Reading the binding site of TfoX: a minibinder, mutation by mutation

A leucine with an aspartate right beside it sets the character of this site on TfoX, a competence protein from Bacilli: a binder has to offer grease and positive charge almost side by side. Structure prediction, not experiment, supplies every pose and every binding effect described here, so whether any of these designs really binds is unknown.

The target chain: MKISDMKNLGAINEEKLNSVGIKSAEELQSIGTEKAYLLVKDLVDDEACLHFLYALEGAIQDIPKKDLTDQQRTELRKLYQRAK

The starting design, a 93-residue helical minibinder: MSKAEEFREAIEELERLGRRLKRALEEAPESQREDVEHEYERLERQLDYFREQLALMESGDEAAFSAEQARIVMRLLEKQIARYKRLLERLEQ

Predicted complex (target, then binder):
Amino acid sequence: MKISDMKNLGAINEEKLNSVGIKSAEELQSIGTEKAYLLVKDLVDDEACLHFLYALEGAIQDIPKKDLTDQQRTELRKLYQRAK
Amino acid sequence: MSKAEEFREAIEELERLGRRLKRALEEAPESQREDVEHEYERLERQLDYFREQLALMESGDEAAFSAEQARIVMRLLEKQIARYKRLLERLEQ
Repeated sequence: MKISDMKNLGAINEEKLNSVGIKSAEELQSIGTEKAYLLVKDLVDDEACLHFLYALEGAIQDIPKKDLTDQQRTELRKLYQRAK
Repeated sequence: MSKAEEFREAIEELERLGRRLKRALEEAPESQREDVEHEYERLERQLDYFREQLALMESGDEAAFSAEQARIVMRLLEKQIARYKRLLERLEQ
């Protein structure tokens, strides 16, 4: 399954993920949100934002990012602050 | 030289920059220490990634590591080497 077919992720996100070797929904699910975010931030887009983290987590769970729980958002916000 | 050998040599260059950055961290004034430490940790994560890519490249399995992926990661690695050279030139002045 292509990354751009996942919820929350479009062609631009797909291009960034492909550029670090994450080429399918299955690969993204296997790698997980934290590693995928850090690879893109470190190697491709230093300005990767918190909304990208929400998009990744929602896509992996197959839910819209707006449906993430407050606890999930809090944990992702902690990751975002550590990676800054 | 082979693409794997070229990639390995580039990884070794980034490793040398990492050792310089670690020394810069050890000598950093307190006002800069947190920022230099974040850059060092970031460089170490990148080395882990590039070493994983080298292992895939050396496996010889085209399905696992295509020629296109090799070009992409080599370009990414060259960008990081240039970035850290500039950073170290500023820190070591």

The pair is target Leu43 and Asp42. Around it lie target Val20, Leu38 and Leu39, more grease, along with Lys35, Lys23 and Asp46. In the starting design, helix 2 of the binder does most of the work. Its Phe50, Tyr49 and Gln46 pack on target Leu43, Arg42 and Arg45 form salt bridges with target Asp42, and Glu52 pairs with target Lys35. From helix 3, Gln80 also packs on target Leu43. Each mutant below is compared with the working design of its moment.

The first mutant carries F50V, on helix 2. Our calculations indicate that F50V disfavors complex formation with the target. Phe50 packs on target Leu43, whereas the model finds no dependable placement for Val50. A likely reason is size: valine offers much less surface to the leucine than a phenyl ring does. The working design stays as it was.

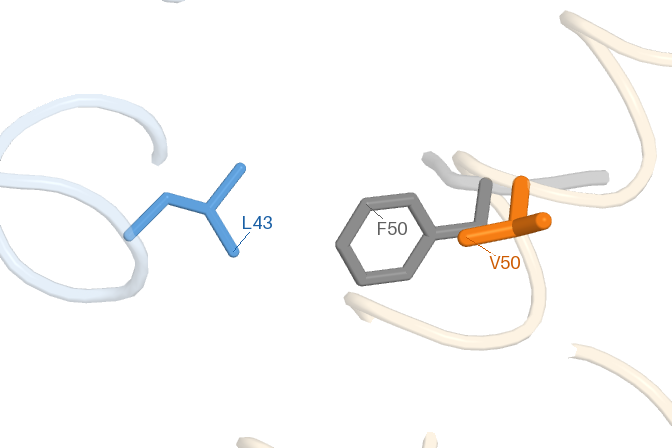
Close-up of F50V near target Leu43 (blue), with the old side chain in gray and the new one in orange. The close-ups each come from a single predicted structure, whose polar contacts are dashed; the discussion ignores those that don't recur across predictions.

The next mutant combines Q46A + Y49W, both on helix 2. The predicted annotation for the pair is strongly affinity-enhancing, and it becomes the working design. Ala46 gives up a hydrogen bond to the backbone of target Asp42 and most of its contact with Leu43. Trp49 loses Tyr49's hydrogen bond to the backbone of Val20 but still packs on target Val20, Leu39 and Leu43. Binder Lys79 and Gln80 gain hydrogen bonds to the backbone of target Val44 and Asp42. The larger aromatic surface of tryptophan may help, though the two mutations are not separated.

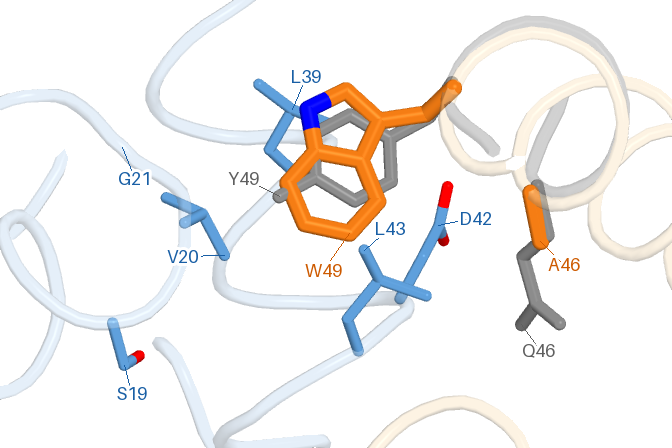
Close-up of Y49W and Q46A, with target Val20, Leu39, Asp42 and Leu43 among the residues drawn.

Q80N shortens a side chain on helix 3 by one carbon. If I had to sum up its predicted effect in a word, it'd be worse, and the working design is kept. Gln80 bonds to the backbone of target Asp42 and packs on Leu43; Asn80 bonds to the backbone of Leu43 instead and loses the packing. Elsewhere, binder Leu76 and Arg83 gain contacts with target Leu43 and Asp46, while Arg45 stops packing on Leu38. The shorter reach of asparagine is a plausible cause.

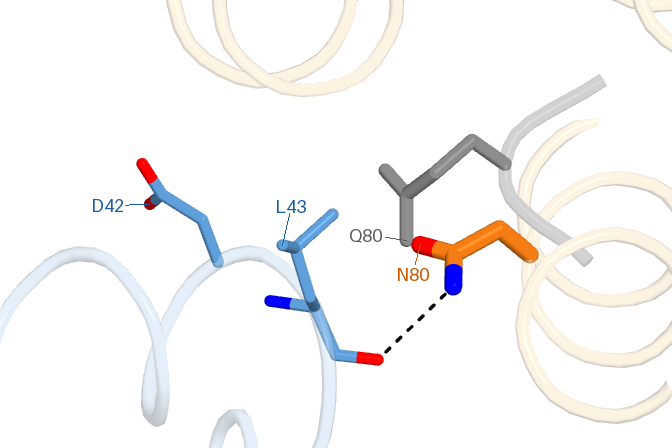
Close-up of Q80N beside target Asp42 and Leu43.

Another mutant joins R42Y + Q80F, one change on each of the two contacting helices. Our calculations indicate that the combination strongly disfavors complex formation, so it is not carried forward. Arg42 forms salt bridges with target Asp42 and Asp46 and bonds to the backbone of Lys41; Gln80 has the contacts just described. Neither new aromatic ring gets a trustworthy placement. Losing a positive charge between two aspartates probably hurts, but Q80F may share the blame.

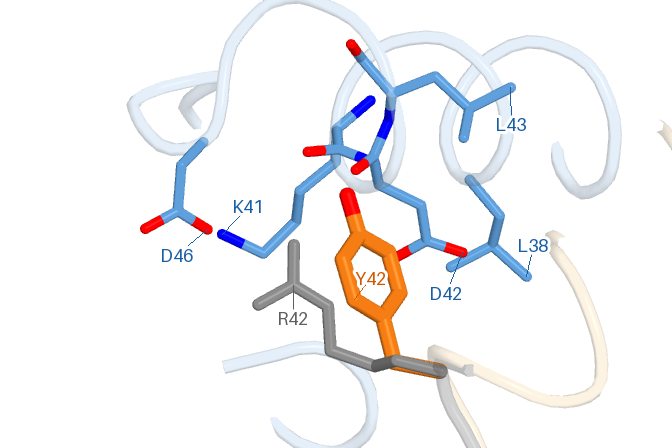
Close-up of R42Y, with target Leu38, Lys41, Asp42, Leu43 and Asp46 drawn.

Q69D puts an acid near the start of helix 3. Its modelled annotation is affinity-reducing, and the working design does not change. Gln69 hydrogen-bonds to the backbone of target Ser19; Asp69 gives that up for a salt bridge with target Lys23. The charge match looks sensible, so the lost hydrogen bond may be what costs here.

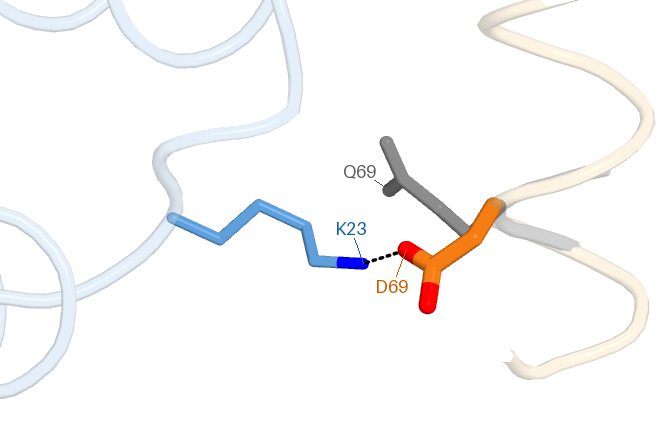
Close-up of Q69D with target Lys23.

A10G lies on helix 1, away from the target. In a word, its predicted effect is worse, and the mutation is dropped. Neither Ala10 nor Gly10 has a steady contact with the target, so the interface does not explain the result. Glycine makes helices more flexible, which may weaken the binder's own fold.

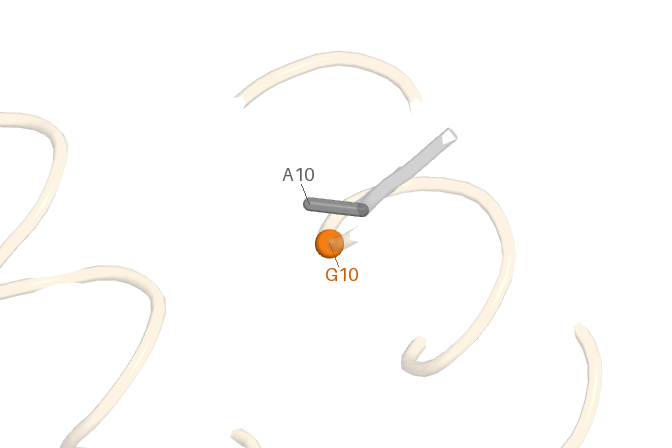
Close-up of A10G, where no target residue is close enough to be drawn.

Q32R + R42K + W49Y changes three positions on helix 2. Our calculations indicate that the trio disfavors complex formation with the target, and the working design stands. Position 32 has no steady contact before or after. Lys42 keeps the salt bridge with target Asp46 but loses the one with Asp42. Tyr49 regains the hydrogen bond to the backbone of Val20, yet no longer packs on that residue. Contacts from Phe50, Lys79 and Gln80 also disappear, while Leu76 begins packing on target Val20 and Leu43. The smaller ring and the weaker charge pairing both fit the result, and neither can be singled out.

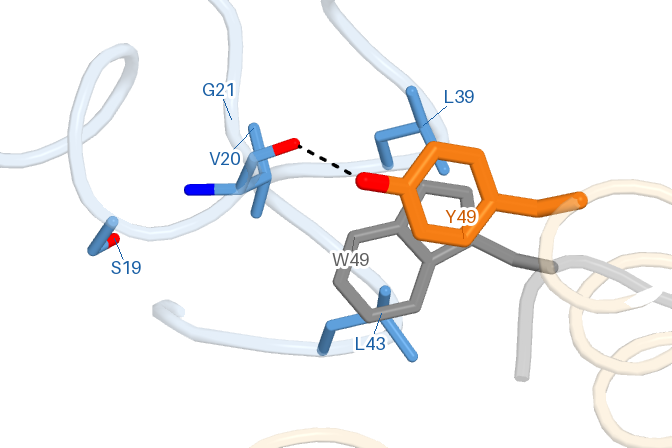
Close-up of W49Y among target Ser19, Val20, Gly21, Leu39 and Leu43.

E34A + E44L + I72T spans helices 2 and 3. The computed annotation is affinity-enhancing, and all three mutations enter the working design. Positions 34 and 44 have no steady target contact in either version, and residue 72 packs on target Ser19 both as isoleucine and as threonine. The contacts therefore leave the gain unexplained. Threonine's hydroxyl may suit a serine neighbor better, but nothing here isolates it.

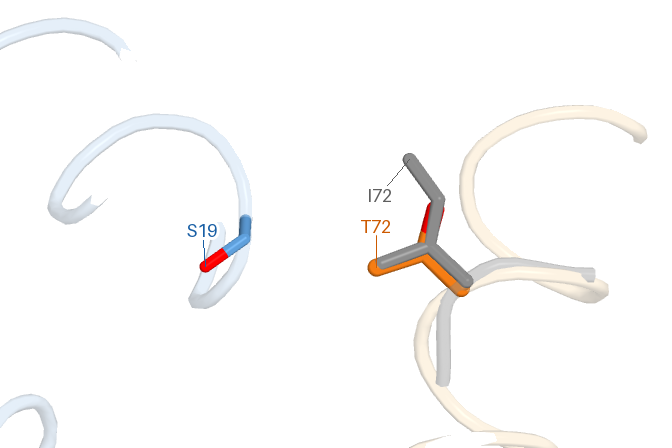
Close-up of I72T next to target Ser19.

R45F + F50G alters two contact positions on helix 2. Summed up in a word, the predicted effect is worse, and by a large margin; the working design remains. Arg45 packs on target Leu38 and forms a salt bridge with Asp42; Phe45 packs on Lys35 and Leu38 but has no charge to offer. Gly50 loses the packing on target Leu43. The whole pose shifts, pulling His38 from target Ala83 and Lys84 toward Arg82 and bringing binder Glu41 near target Glu34, where like charges repel. Losing both the charge and the ring probably unsettles the docking.

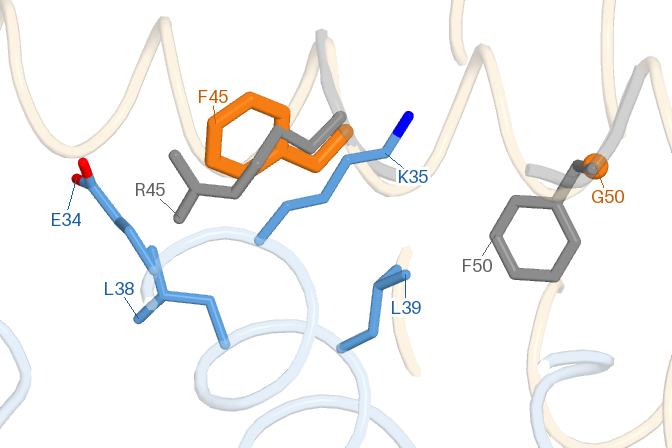
Close-up of R45F and F50G, with target Glu34, Lys35, Leu38 and Leu39 drawn.

Q69D now returns, in a working design that also carries Ala34, Leu44 and Thr72. Our calculations indicate that, in this setting, it favors complex formation with the target, and it is carried forward. Gln69 here only grazes target residues Asn18 to Gly21 and Lys23, while Asp69 forms a salt bridge with Lys23. Trp49 also gains a hydrogen bond to the backbone of Val20. The likely difference from the earlier attempt is that glutamine no longer has a hydrogen bond to lose.

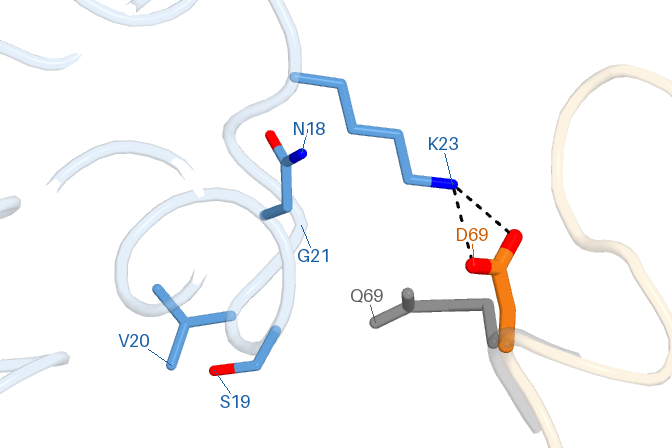
Close-up of Q69D, with target Asn18, Ser19, Val20, Gly21 and Lys23 drawn.

E78R reverses a charge on helix 3. Its predicted annotation is affinity-neutral, and the working design is retained. Neither side chain at position 78 steadily touches the target. Trp49 loses its hydrogen bond to Val20's backbone, which suggests that this bond matters little by itself.

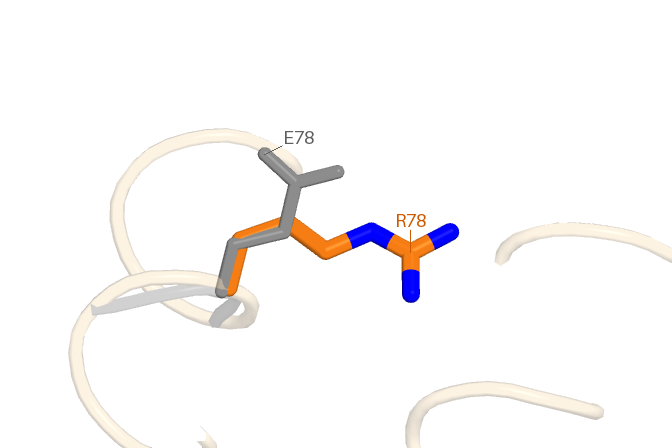
Close-up of E78R, with no target residue near enough to be drawn.

L43F + A64V + A67P changes the binder's own Leu43, on helix 2, plus a loop residue and one on helix 3. In a word, the modelled effect is neutral, and the working design continues unchanged. None of the three positions has a steady target contact before or after, which fits the flat result.

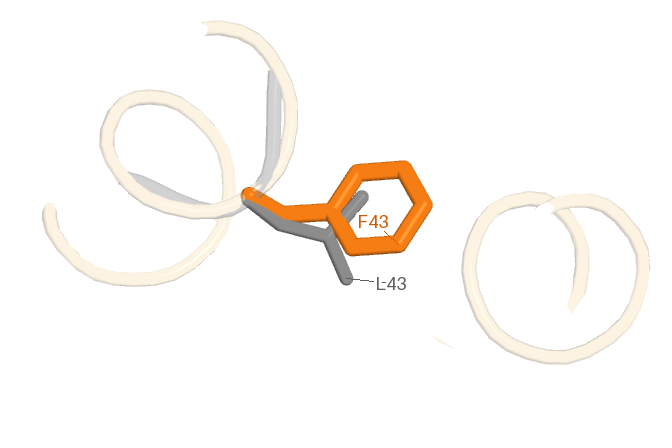
Close-up of the binder mutation L43F, with no target residue close enough to be drawn.

H38T + D69E pairs a change on helix 2 with one on helix 3. Our calculations indicate that it strongly disfavors complex formation, so neither mutation is kept. His38 packs on target Ala83 and Lys84 and hydrogen-bonds to their backbone; Thr38 scarcely reaches Lys84. Glu69 preserves the salt bridge with target Lys23. The contacts point to the smaller Thr38 as the likelier problem, without proving it.

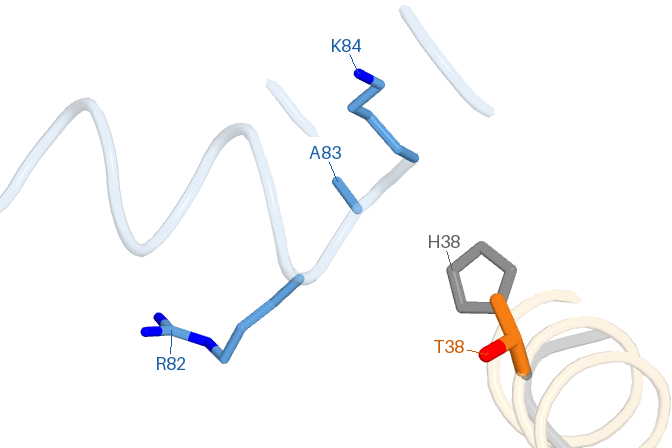
Close-up of H38T with target Arg82, Ala83 and Lys84.

W49V acts alone at the center of helix 2's contact face. The predicted annotation is strongly affinity-reducing, and the working design holds. Trp49 packs on target Val20, Leu39 and Leu43, while Val49 has no reliable placement. Valine is greasy but probably too small to cover all three.

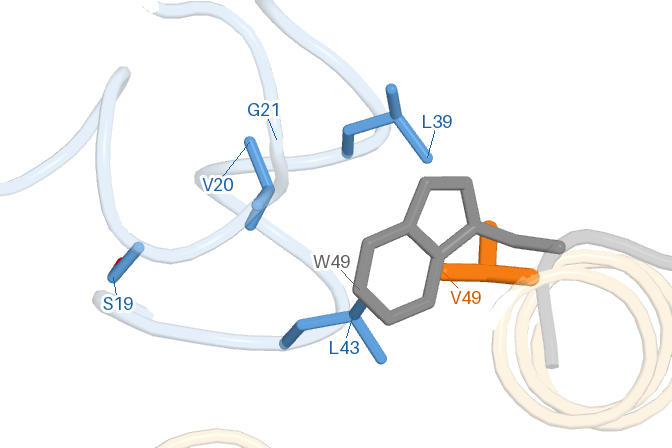
Close-up of W49V among target Ser19, Val20, Gly21, Leu39 and Leu43.

A46L + K79H touches helices 2 and 3. In a word, the predicted effect is worse, again by a large margin, and the pair is set aside. Leu46 packs on target Leu43, which Ala46 only brushes. His79, however, loses Lys79's hydrogen bonds to the backbone of target Leu43 and Val44, and His38 loses its contacts with Ala83. Added grease evidently does not compensate, perhaps because the bulkier leucine crowds its surroundings.

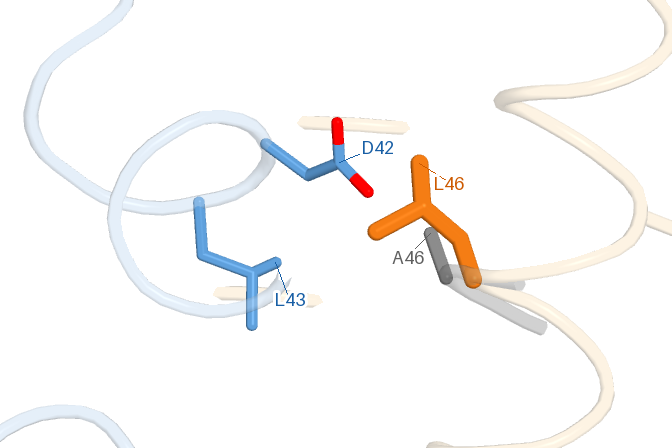
Close-up of A46L near target Asp42 and Leu43.

E12R reverses a charge on helix 1. Our calculations indicate that it is neutral toward complex formation with the target, and the working design is unaltered. Position 12 has no steady target contact with either side chain, in keeping with the result.

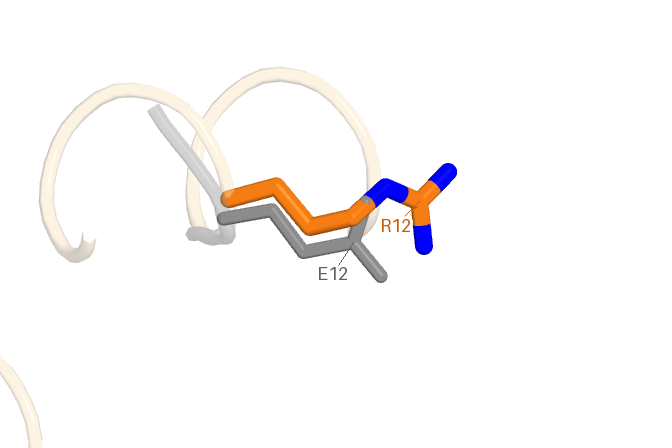
Close-up of E12R, with no target residue close enough to be drawn.

R42Y + F50V + T72N changes three contact positions at once. The modelled annotation is strongly affinity-reducing, and the working design stays. Arg42's salt bridges, Phe50's packing on target Leu43 and Thr72's packing on Ser19 are all replaced by side chains without a dependable placement. Lost charge and lost bulk both fit, but their shares cannot be divided.

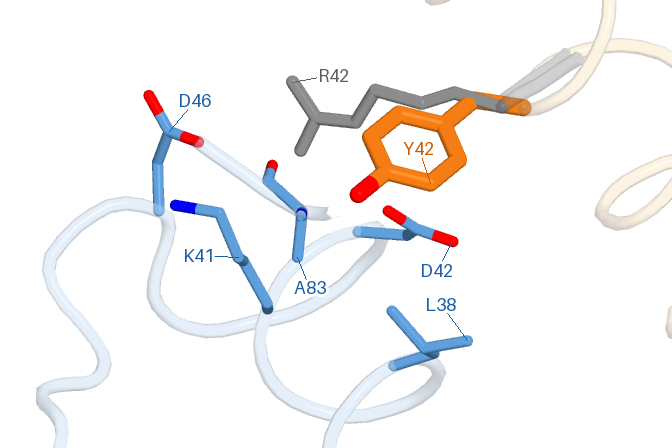
Close-up of R42Y, with target Leu38, Lys41, Asp42, Asp46 and Ala83 drawn.

The best design overall is therefore the one carrying Q46A, Y49W, E34A, E44L, I72T and Q69D, predicted to bind far better than the start: MSKAEEFREAIEELERLGRRLKRALEEAPESQRADVEHEYERLLRALDWFREQLALMESGDEAAFSAEDARTVMRLLEKQIARYKRLLERLEQ

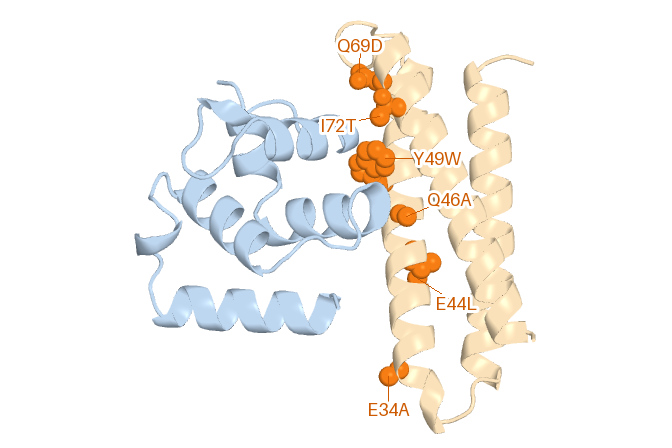
The whole final complex, target in pale blue and binder in pale orange, with the side chains that differ from the start as orange spheres.

For this target, the predictions favor a broad aromatic core flanked by positive charge. Position 49 wants tryptophan, since valine alone fails badly, and position 50 wants phenylalanine over the smaller valine. Position 42 favors arginine, facing target Asp42 and Asp46; lysine and tyrosine appear only in losing combinations. Arginine at 45 and histidine at 38 look worth keeping, though their replacements were also tested only in company. On helix 3, glutamine at 80 beats asparagine, and lysine at 79 seems useful for its backbone hydrogen bonds. Aspartate at 69 suits target Lys23, but its benefit depends on the rest of the design. Alanine at 46 and threonine at 72 are tolerated within winning combinations. Avoid trimming the aromatic pair or removing positive charge near the aspartates, and be wary of glycine in the helices, even away from the interface. Positions 12 and 78 accept a charge reversal with little predicted effect, leaving room to adjust other properties there.